# Nanobody substitutions at the surface of toxin RelG

The target is the bacterial toxin RelG: MASYSVLIKTSASKELEAVEPRTVRVRIVSRIQGLSQTPRPHGSQKLAGEEERYRIRQGAYRIVYSVDDERRVVEVVKIGHRRDVYR

The starting binder is a 119-residue nanobody (VHH): EVQLVESGGGLVQPGGSLRLSCAASGFTFDDHWMSWVRQAPGKGLEWVATISLKGGIISYVDSVKGRFTISRDNAKKSLYLQMNSLRAEDTAVYYCAKHYFFSSPIGSRGQGTLVTVSS

Structure prediction before any mutation:
């Protein structure tokens, strides 16, 4: 099956670039890269709503993306860290 | 309209170095991941390297790690590839491409610049 094109929305790219340390950024990028071959990997969760949106995790981060199977495009729309609990 | 113009290719001996440049226009360069891809004679396209909006995320194909360095200058709307320790198997037409960082580019790429590594 032909691979999907992977795009990252500008806002999500800025969120990803702010992640520290670099090793965590690398792991998130690797997880996103896998979407080109497998847009719905093991552990993906389809989100409610009219859009074909999914969530996957990489460590403490959640990655939200949309899938357009007709165009064979995955677009990462959000990258967020689990909220730290203030002590 | 999107324009990507590659330059800096040429004939070089094994072990030599070249620096490729890509001048971008017709889109908001700063808002896009940029990539280098290459096509050896008679072969398909191979992804080489990708760089994020501000350069905080960089990835390379294994065959060029440690030898090639991708960089960008957003003020000049330019993408670069520093190629060191060149080998005959690096001979290819090199293209810059926008948007796609883990698959072959589908649309927006330039005409390419030829790199020939030969004794």
């Amino acid at each position: 099956m032909a691979s999907y094109s992977v795009l990252i929305k500008t806002s999500a790219s800025k969120e990803l670039e702010a992640v520290e340390p670099r090793t965590v950024r690398v792991r998130i990028v690797s997880r996103i890269q896998g979407l080109s071959q497998t847009p719905r990997p093991h552990g993906s969760q389809k989100l409610a709503g009219e859009e074909e949106r999914y969530r996957i995790r990489q460590g403490a981060y959640r990655i939200v993306y949309s899938v357009d199977d007709e165009r064979r495009v995955v677009e990462v729309v959000k990258i967020g860290h689990r909220r730290d609990v203030y002590r | 309209e999107v324009q990507l113009v590659e330059s800096g290719g040429g004939l070089v001996q094994p072990g030599g170095s070249l620096r490729l440049s890509c001048a971008a226009s017709g889109f908001t360069f700063d808002d896009h991941w940029m990539s280098w891809v290459r096509q050896a004679p008679g072969k398909g396209l191979e992804w080489v390297a990708t760089i994020s909006l501000k350069g905080g995320i960089i990835s390379y194909v294994d065959s060029v790690k440690g030898r090639f360095t991708i960089s960008r200058d957003n003020a000049k709307k330019s993408l670069y590839l520093q190629m060191n320790s060149l080998r005959a198997e690096d001979t290819a037409v090199y293209y810059c491409a926008k948007h796609y960082f883990f698959s072959s580019p589908i649309g927006s790429r330039g005409q390419g610049t030829l790199v020939t590594v030969s004794s």

The site on RelG combines a strand (S5 to I8) with a helical surface (T10, S13, K14, L16, E17, R25, V29, I32 and Q33). The nanobody starts with CDR1 near target T10 and S13, CDR2 around target E17, and CDR3 spanning the strand and the patch around target V29. Numbering runs sequentially along each chain and follows no antibody scheme.

All structures and outcomes here come from computation, with nothing measured at the bench.

## W33Q+L53T

Against the running best, here the starting design, W33Q+L53T is predicted to make a poorer binder. W33 lies against RelG I8 and L16 and hydrogen-bonds to RelG S13, while L53 covers RelG S13 and K14. The candidate has no reliable binding pose, but both replacements are smaller and more polar, so lost hydrophobic packing is a plausible cause.

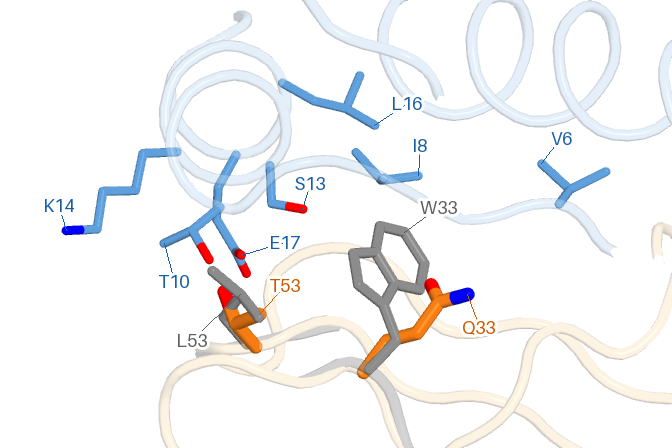
W33Q+L53T overlaid on the earlier pose near RelG I8, S13, K14 and L16, with old side chains gray, new ones orange and target residues blue. Only one of the repeated predictions is pictured each time, with dashes for its possible hydrogen bonds; a bond that most other predictions lack is treated as absent in the text.

## S52Y+S103E

For S52Y+S103E, the predicted call is reduced binding. The small S52 in CDR2 hydrogen-bonds to RelG E17, and S103 in CDR3 only grazes the target strand. Tyrosine may be too long to put its hydroxyl where serine does, though this candidate cannot be placed dependably and the added charge could matter too.

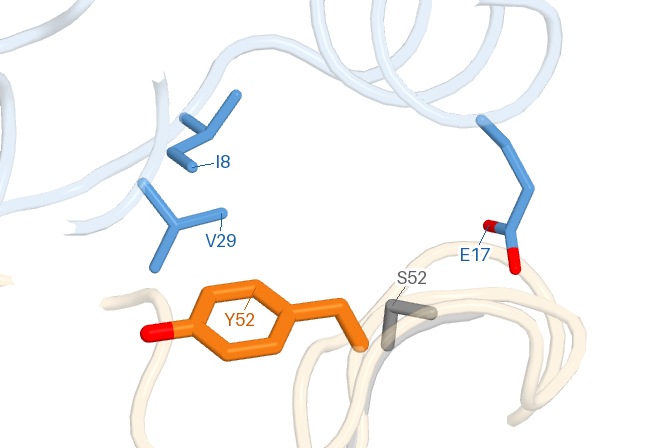
S52Y overlaid on the earlier pose, with RelG I8, E17 and V29.

## D31F+Y100S

With D31F+Y100S applied, binding is expected to weaken. D31 in CDR1 rests on RelG T10, whereas Y100 in CDR3 has no consistent target contact at this stage. One substitution trades a charge for a ring and the other removes a ring. Without a trustworthy pose, the contacts cannot say which hurts.

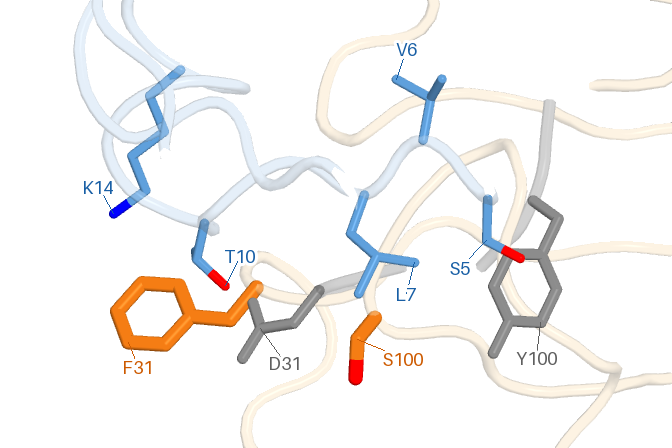
D31F+Y100S beside RelG L7, T10 and K14.

## D31Q+F102H

Think of D31Q+F102H as a probable downgrade to predicted binding. It neutralizes the side chain beside RelG T10 and puts a more polar ring where F102, in CDR3, meets RelG V29 and Q33. Either could be costly, but the new geometry is uncertain.

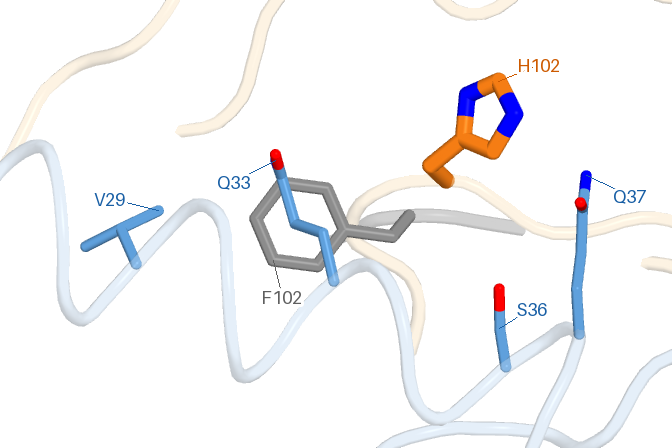
F102H near RelG V29 and Q33.

## F101N

The computed outcome of F101N is a complex about as stable as before. F101 in CDR3 sits among RelG V6, I8 and I32, while asparagine leans on RelG L7 instead. Giving up that hydrophobic cluster costs surprisingly little, and the contacts do not show why. The starting design stays the running best.

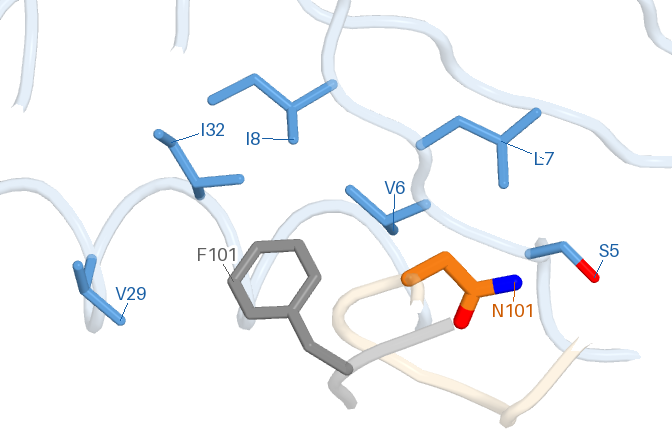
F101N with RelG V6, L7, I8 and I32.

## W33A+K54H

In the W33A+K54H variant, predicted recognition of RelG is poorer than in the running best. Alanine removes the indole that meets RelG I8, S13 and L16, and histidine replaces a CDR2 lysine lying along RelG E17. No clear pose emerges. Losing the ring, or the positive charge beside an acid, could account for the drop.

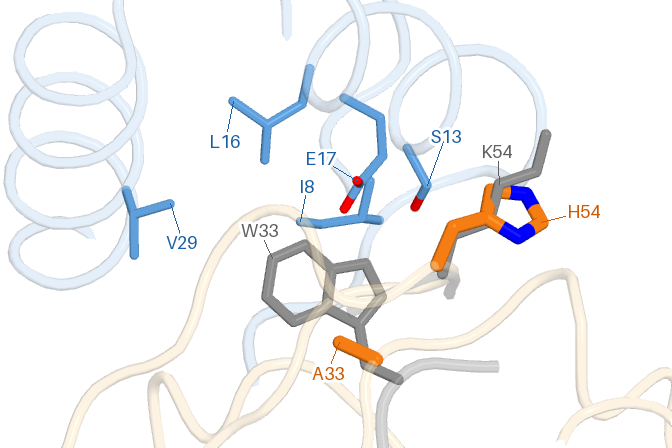
W33A+K54H near RelG I8, S13, L16 and E17.

## G56P+F102I

Against the running best, G56P+F102I is predicted to make a far better binder. In CDR2, glycine's backbone hydrogen bond to RelG E17 gives way to proline packing against that residue. I102 only skims RelG V29 and Q33. Elsewhere, the L53 backbone bonds to RelG E17, F101 reaches RelG Q33 and P105 meets RelG S5, while W33 leaves RelG I8.

Proline may steady CDR2, and a smaller residue at 102 may let CDR3 settle, but their effects cannot be separated. Both substitutions carry forward.

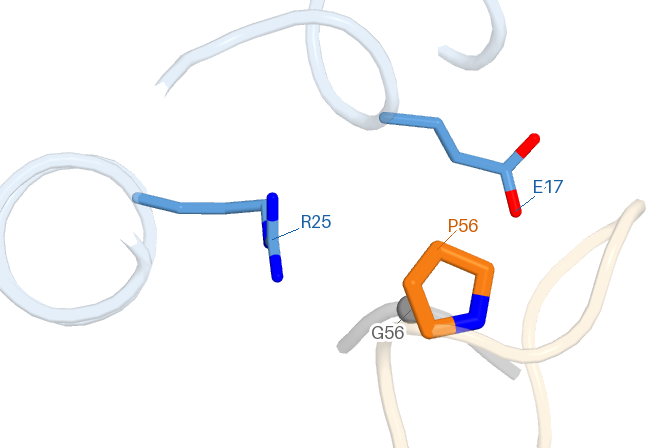
G56P beside RelG E17 and R25.

## D31E+P56D

For D31E+P56D, the predicted call is sharply reduced binding. In the running best, D31 makes a backbone hydrogen bond to RelG T10 and a salt bridge with RelG K14, a geometry that glutamate's extra carbon could upset. D56, meanwhile, might repel RelG E17. The pose is too uncertain to confirm either idea.

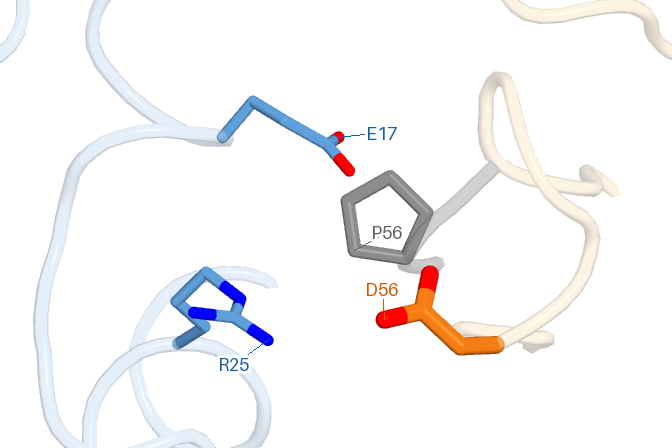
P56D with RelG E17 and R25.

## S52Q+F101L

With S52Q+F101L applied, binding is expected to be much weaker. S52 fits closely against RelG E17, and F101 now spans RelG V6, I8, V29, I32 and Q33. Glutamine may crowd the first spot and leucine underfill the second. The candidate has no dependable pose, however, and the earlier tolerance of F101N cautions against blaming leucine alone.

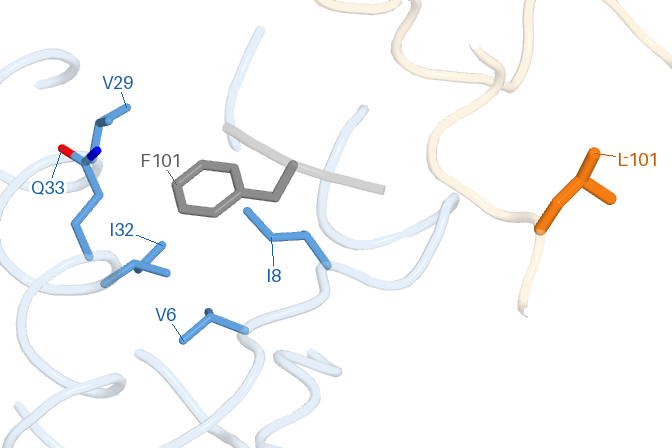
F101L overlaid on the earlier pose, among RelG V6, I8, V29, I32 and Q33.

## P56V+S103N

Think of P56V+S103N as a predicted upgrade to binding. V56 keeps the packing against RelG E17, restores a backbone hydrogen bond to it and also reaches RelG R25. Binder K54 settles against that same glutamate. Position 103 stays peripheral, brushing RelG Q33 instead of V6.

Unlike proline, valine offers a backbone NH along with its nonpolar side chain. That may help, although this candidate does not isolate it. The pair joins the running best.

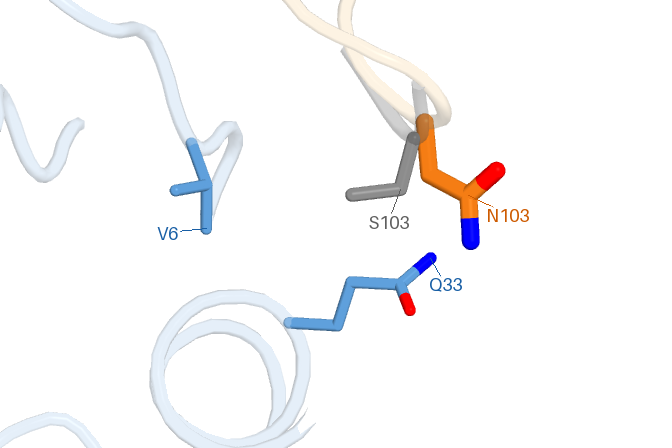
S103N near RelG V6 and Q33.

## W33Y

The computed outcome of W33Y is a strongly destabilized complex. Tryptophan hydrogen-bonds to RelG S13 and covers both it and RelG L16, whereas tyrosine rests on RelG I8. The effects spread: S52 loses its packing against RelG E17, G55 its backbone bond to that residue, and Y100 its backbone pairing with RelG I8. As a single substitution, this suggests that the indole's particular shape helps seat the other loops.

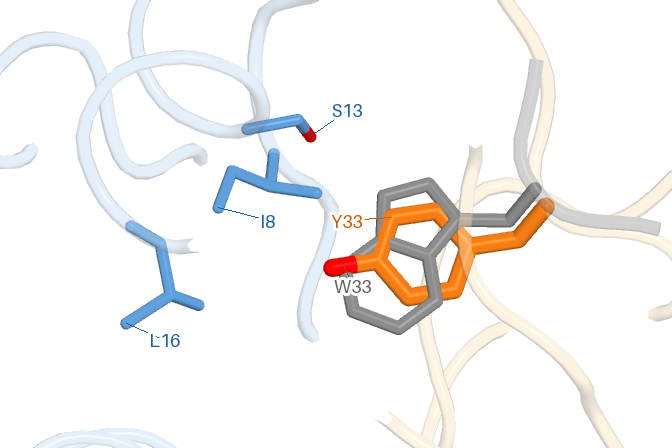
W33Y with RelG I8, S13 and L16.

## L53Y+F101I

In the L53Y+F101I variant, modelled recognition is far poorer than in the running best. L53 fits against RelG S13 and K14, where tyrosine may be too bulky. Branched isoleucine may also be a poor match for the patch around RelG V6 and I32 that the flat F101 ring covers. The candidate's placement is unresolved, so both readings are tentative.

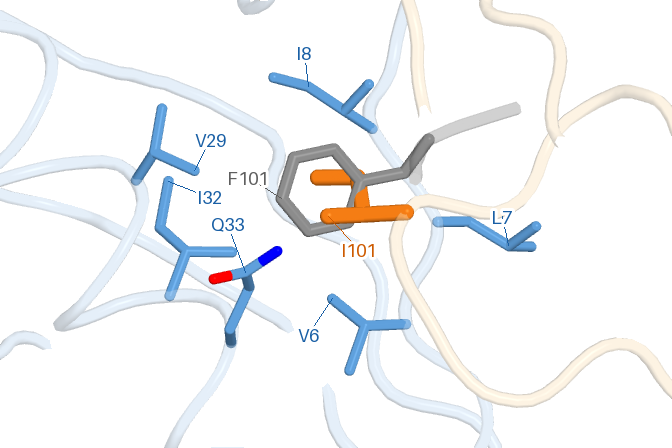
F101I among RelG V6, I8, V29, I32 and Q33.

## D31P+I102N

Against the running best, D31P+I102N is predicted to make a far poorer binder. P31 hardly reaches RelG T10, losing both the backbone bond there and the salt bridge to RelG K14. N102 lies loosely near RelG Y4, S5 and S36. Backbone pairing also moves, with F101 bonding to RelG V6 as Y100 releases RelG I8. Proline has neither a charge nor a backbone NH, which may explain part of the loss.

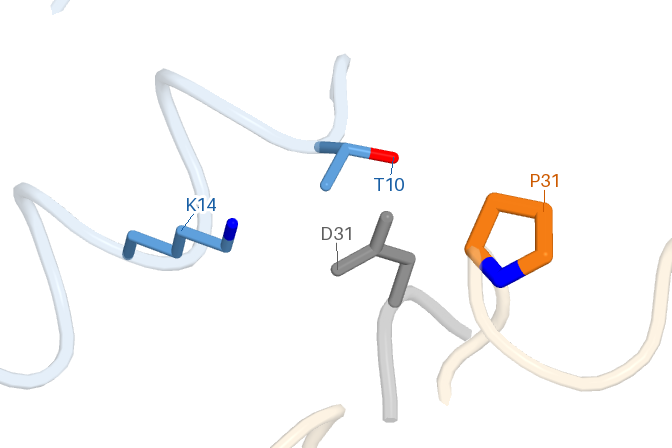
D31P beside RelG T10 and K14.

## W33F+P105N

For W33F+P105N, the predicted call is greatly reduced binding. F33 contacts RelG I8, S13 and L16, but its ring cannot donate tryptophan's hydrogen bond. N105 gives up proline's contact with RelG S5.

The whole pose shifts. H99 takes over RelG L7 from Y100, which now lies against RelG V6 and I8, and the backbone bonds from D31 to RelG T10 and Y100 to RelG I8 disappear. The new packing apparently cannot replace those bonds.

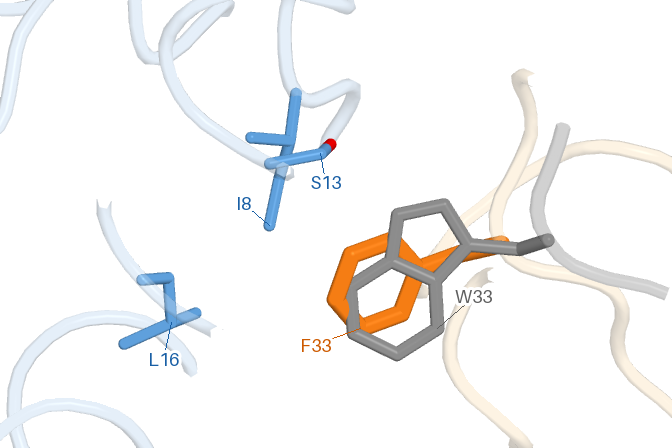
W33F near RelG I8, S13 and L16.

## V56E+I102L

With V56E+I102L applied, binding is expected to fall steeply. E56 keeps the contacts with RelG E17 and forms a salt bridge with RelG R25, while L102 meets RelG Q33 and W33 regains RelG I8. However, Y100 loses its backbone bond to RelG I8, and F101 leaves RelG V29. Those losses, or the closeness of two acids, may outweigh the salt bridge.

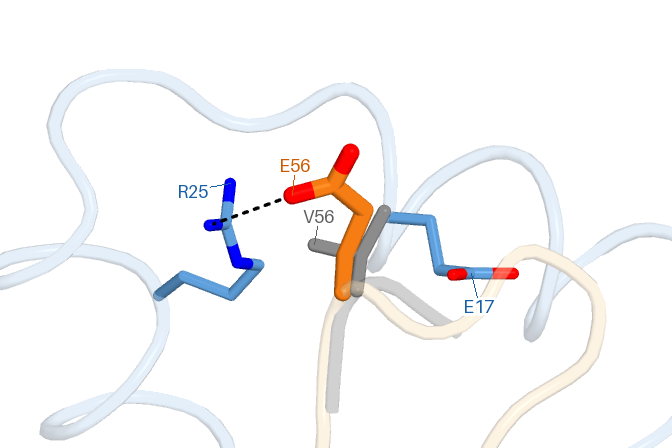
V56E with RelG E17 and R25.

## V56E+S104L

Think of V56E+S104L as a major downgrade to predicted binding. Glutamate again replaces the valine beside RelG E17 and R25, and leucine adds bulk where S104 lightly touches RelG V6 and L7. No convincing pose results. Every candidate with an acid at 56 fares badly, which hints at repulsion from RelG E17, though each carries a second substitution.

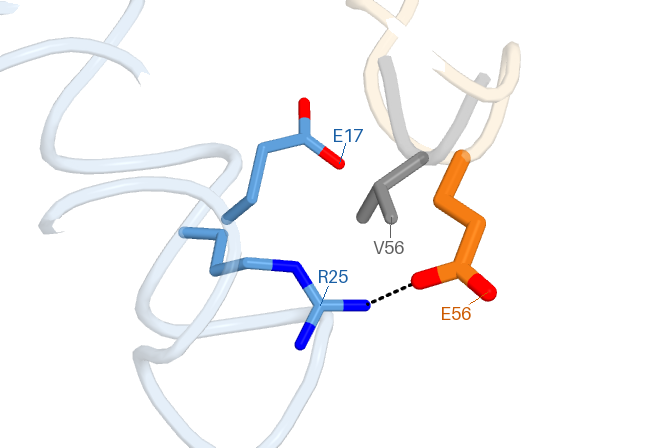
V56E next to RelG E17 and R25.

## H99V

The computed outcome of H99V is a more stable complex. H99 in CDR3 touches RelG L7 in the starting design, but it has no persistent target contact in the running best, and neither does valine. The contacts therefore leave the gain unexplained. Valine favors extended backbone conformations and might support the neighboring Y100 and F101. The substitution is kept.

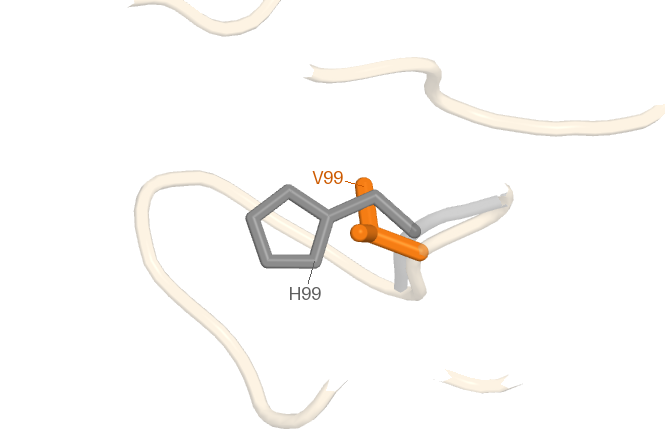
H99V, with no RelG residue close enough to be drawn.

## The overall best and what RelG wants

The best design is G56V+H99V+F102I+S103N, predicted to bind far better than the start and with a confidently modelled interface: EVQLVESGGGLVQPGGSLRLSCAASGFTFDDHWMSWVRQAPGKGLEWVATISLKGVIISYVDSVKGRFTISRDNAKKSLYLQMNSLRAEDTAVYYCAKVYFINSPIGSRGQGTLVTVSS

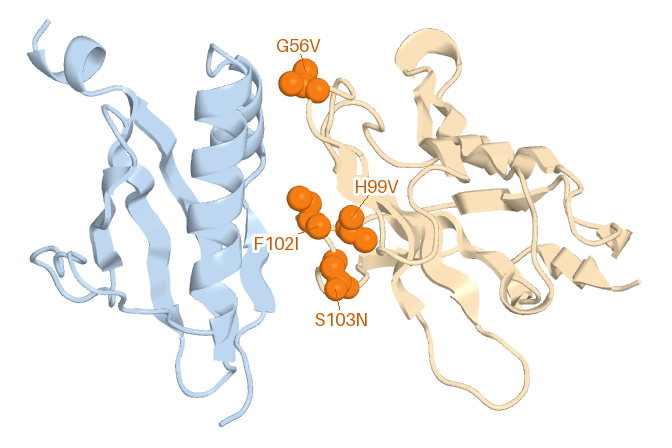
The whole final complex, with RelG pale blue, the nanobody pale orange and side chains that differ from the start as orange spheres.

In CDR1, the predictions favor tryptophan at 33 against RelG S13 and L16, the clearest single preference, and aspartate at 31 beside RelG T10 and K14. In CDR2 they favor surrounding RelG E17 with a small hydroxyl at 52 and backbone bonds from K54 and a compact, uncharged V56. Aliphatic L53 and I57 cover the adjoining helical surface.

In CDR3, the favored arrangement pairs the Y100 backbone with RelG I8, lays the F101 ring across the hydrophobic patch and rests P105 on RelG S5. V99, I102 and N103 accompany it with little direct contact.

The predictions argue against replacing W33, even with another aromatic. More tentatively, since the evidence comes from paired substitutions, they disfavor bulk at binder positions 52 and 53, acids at 56, and trading backbone hydrogen bonds for extra side-chain contacts.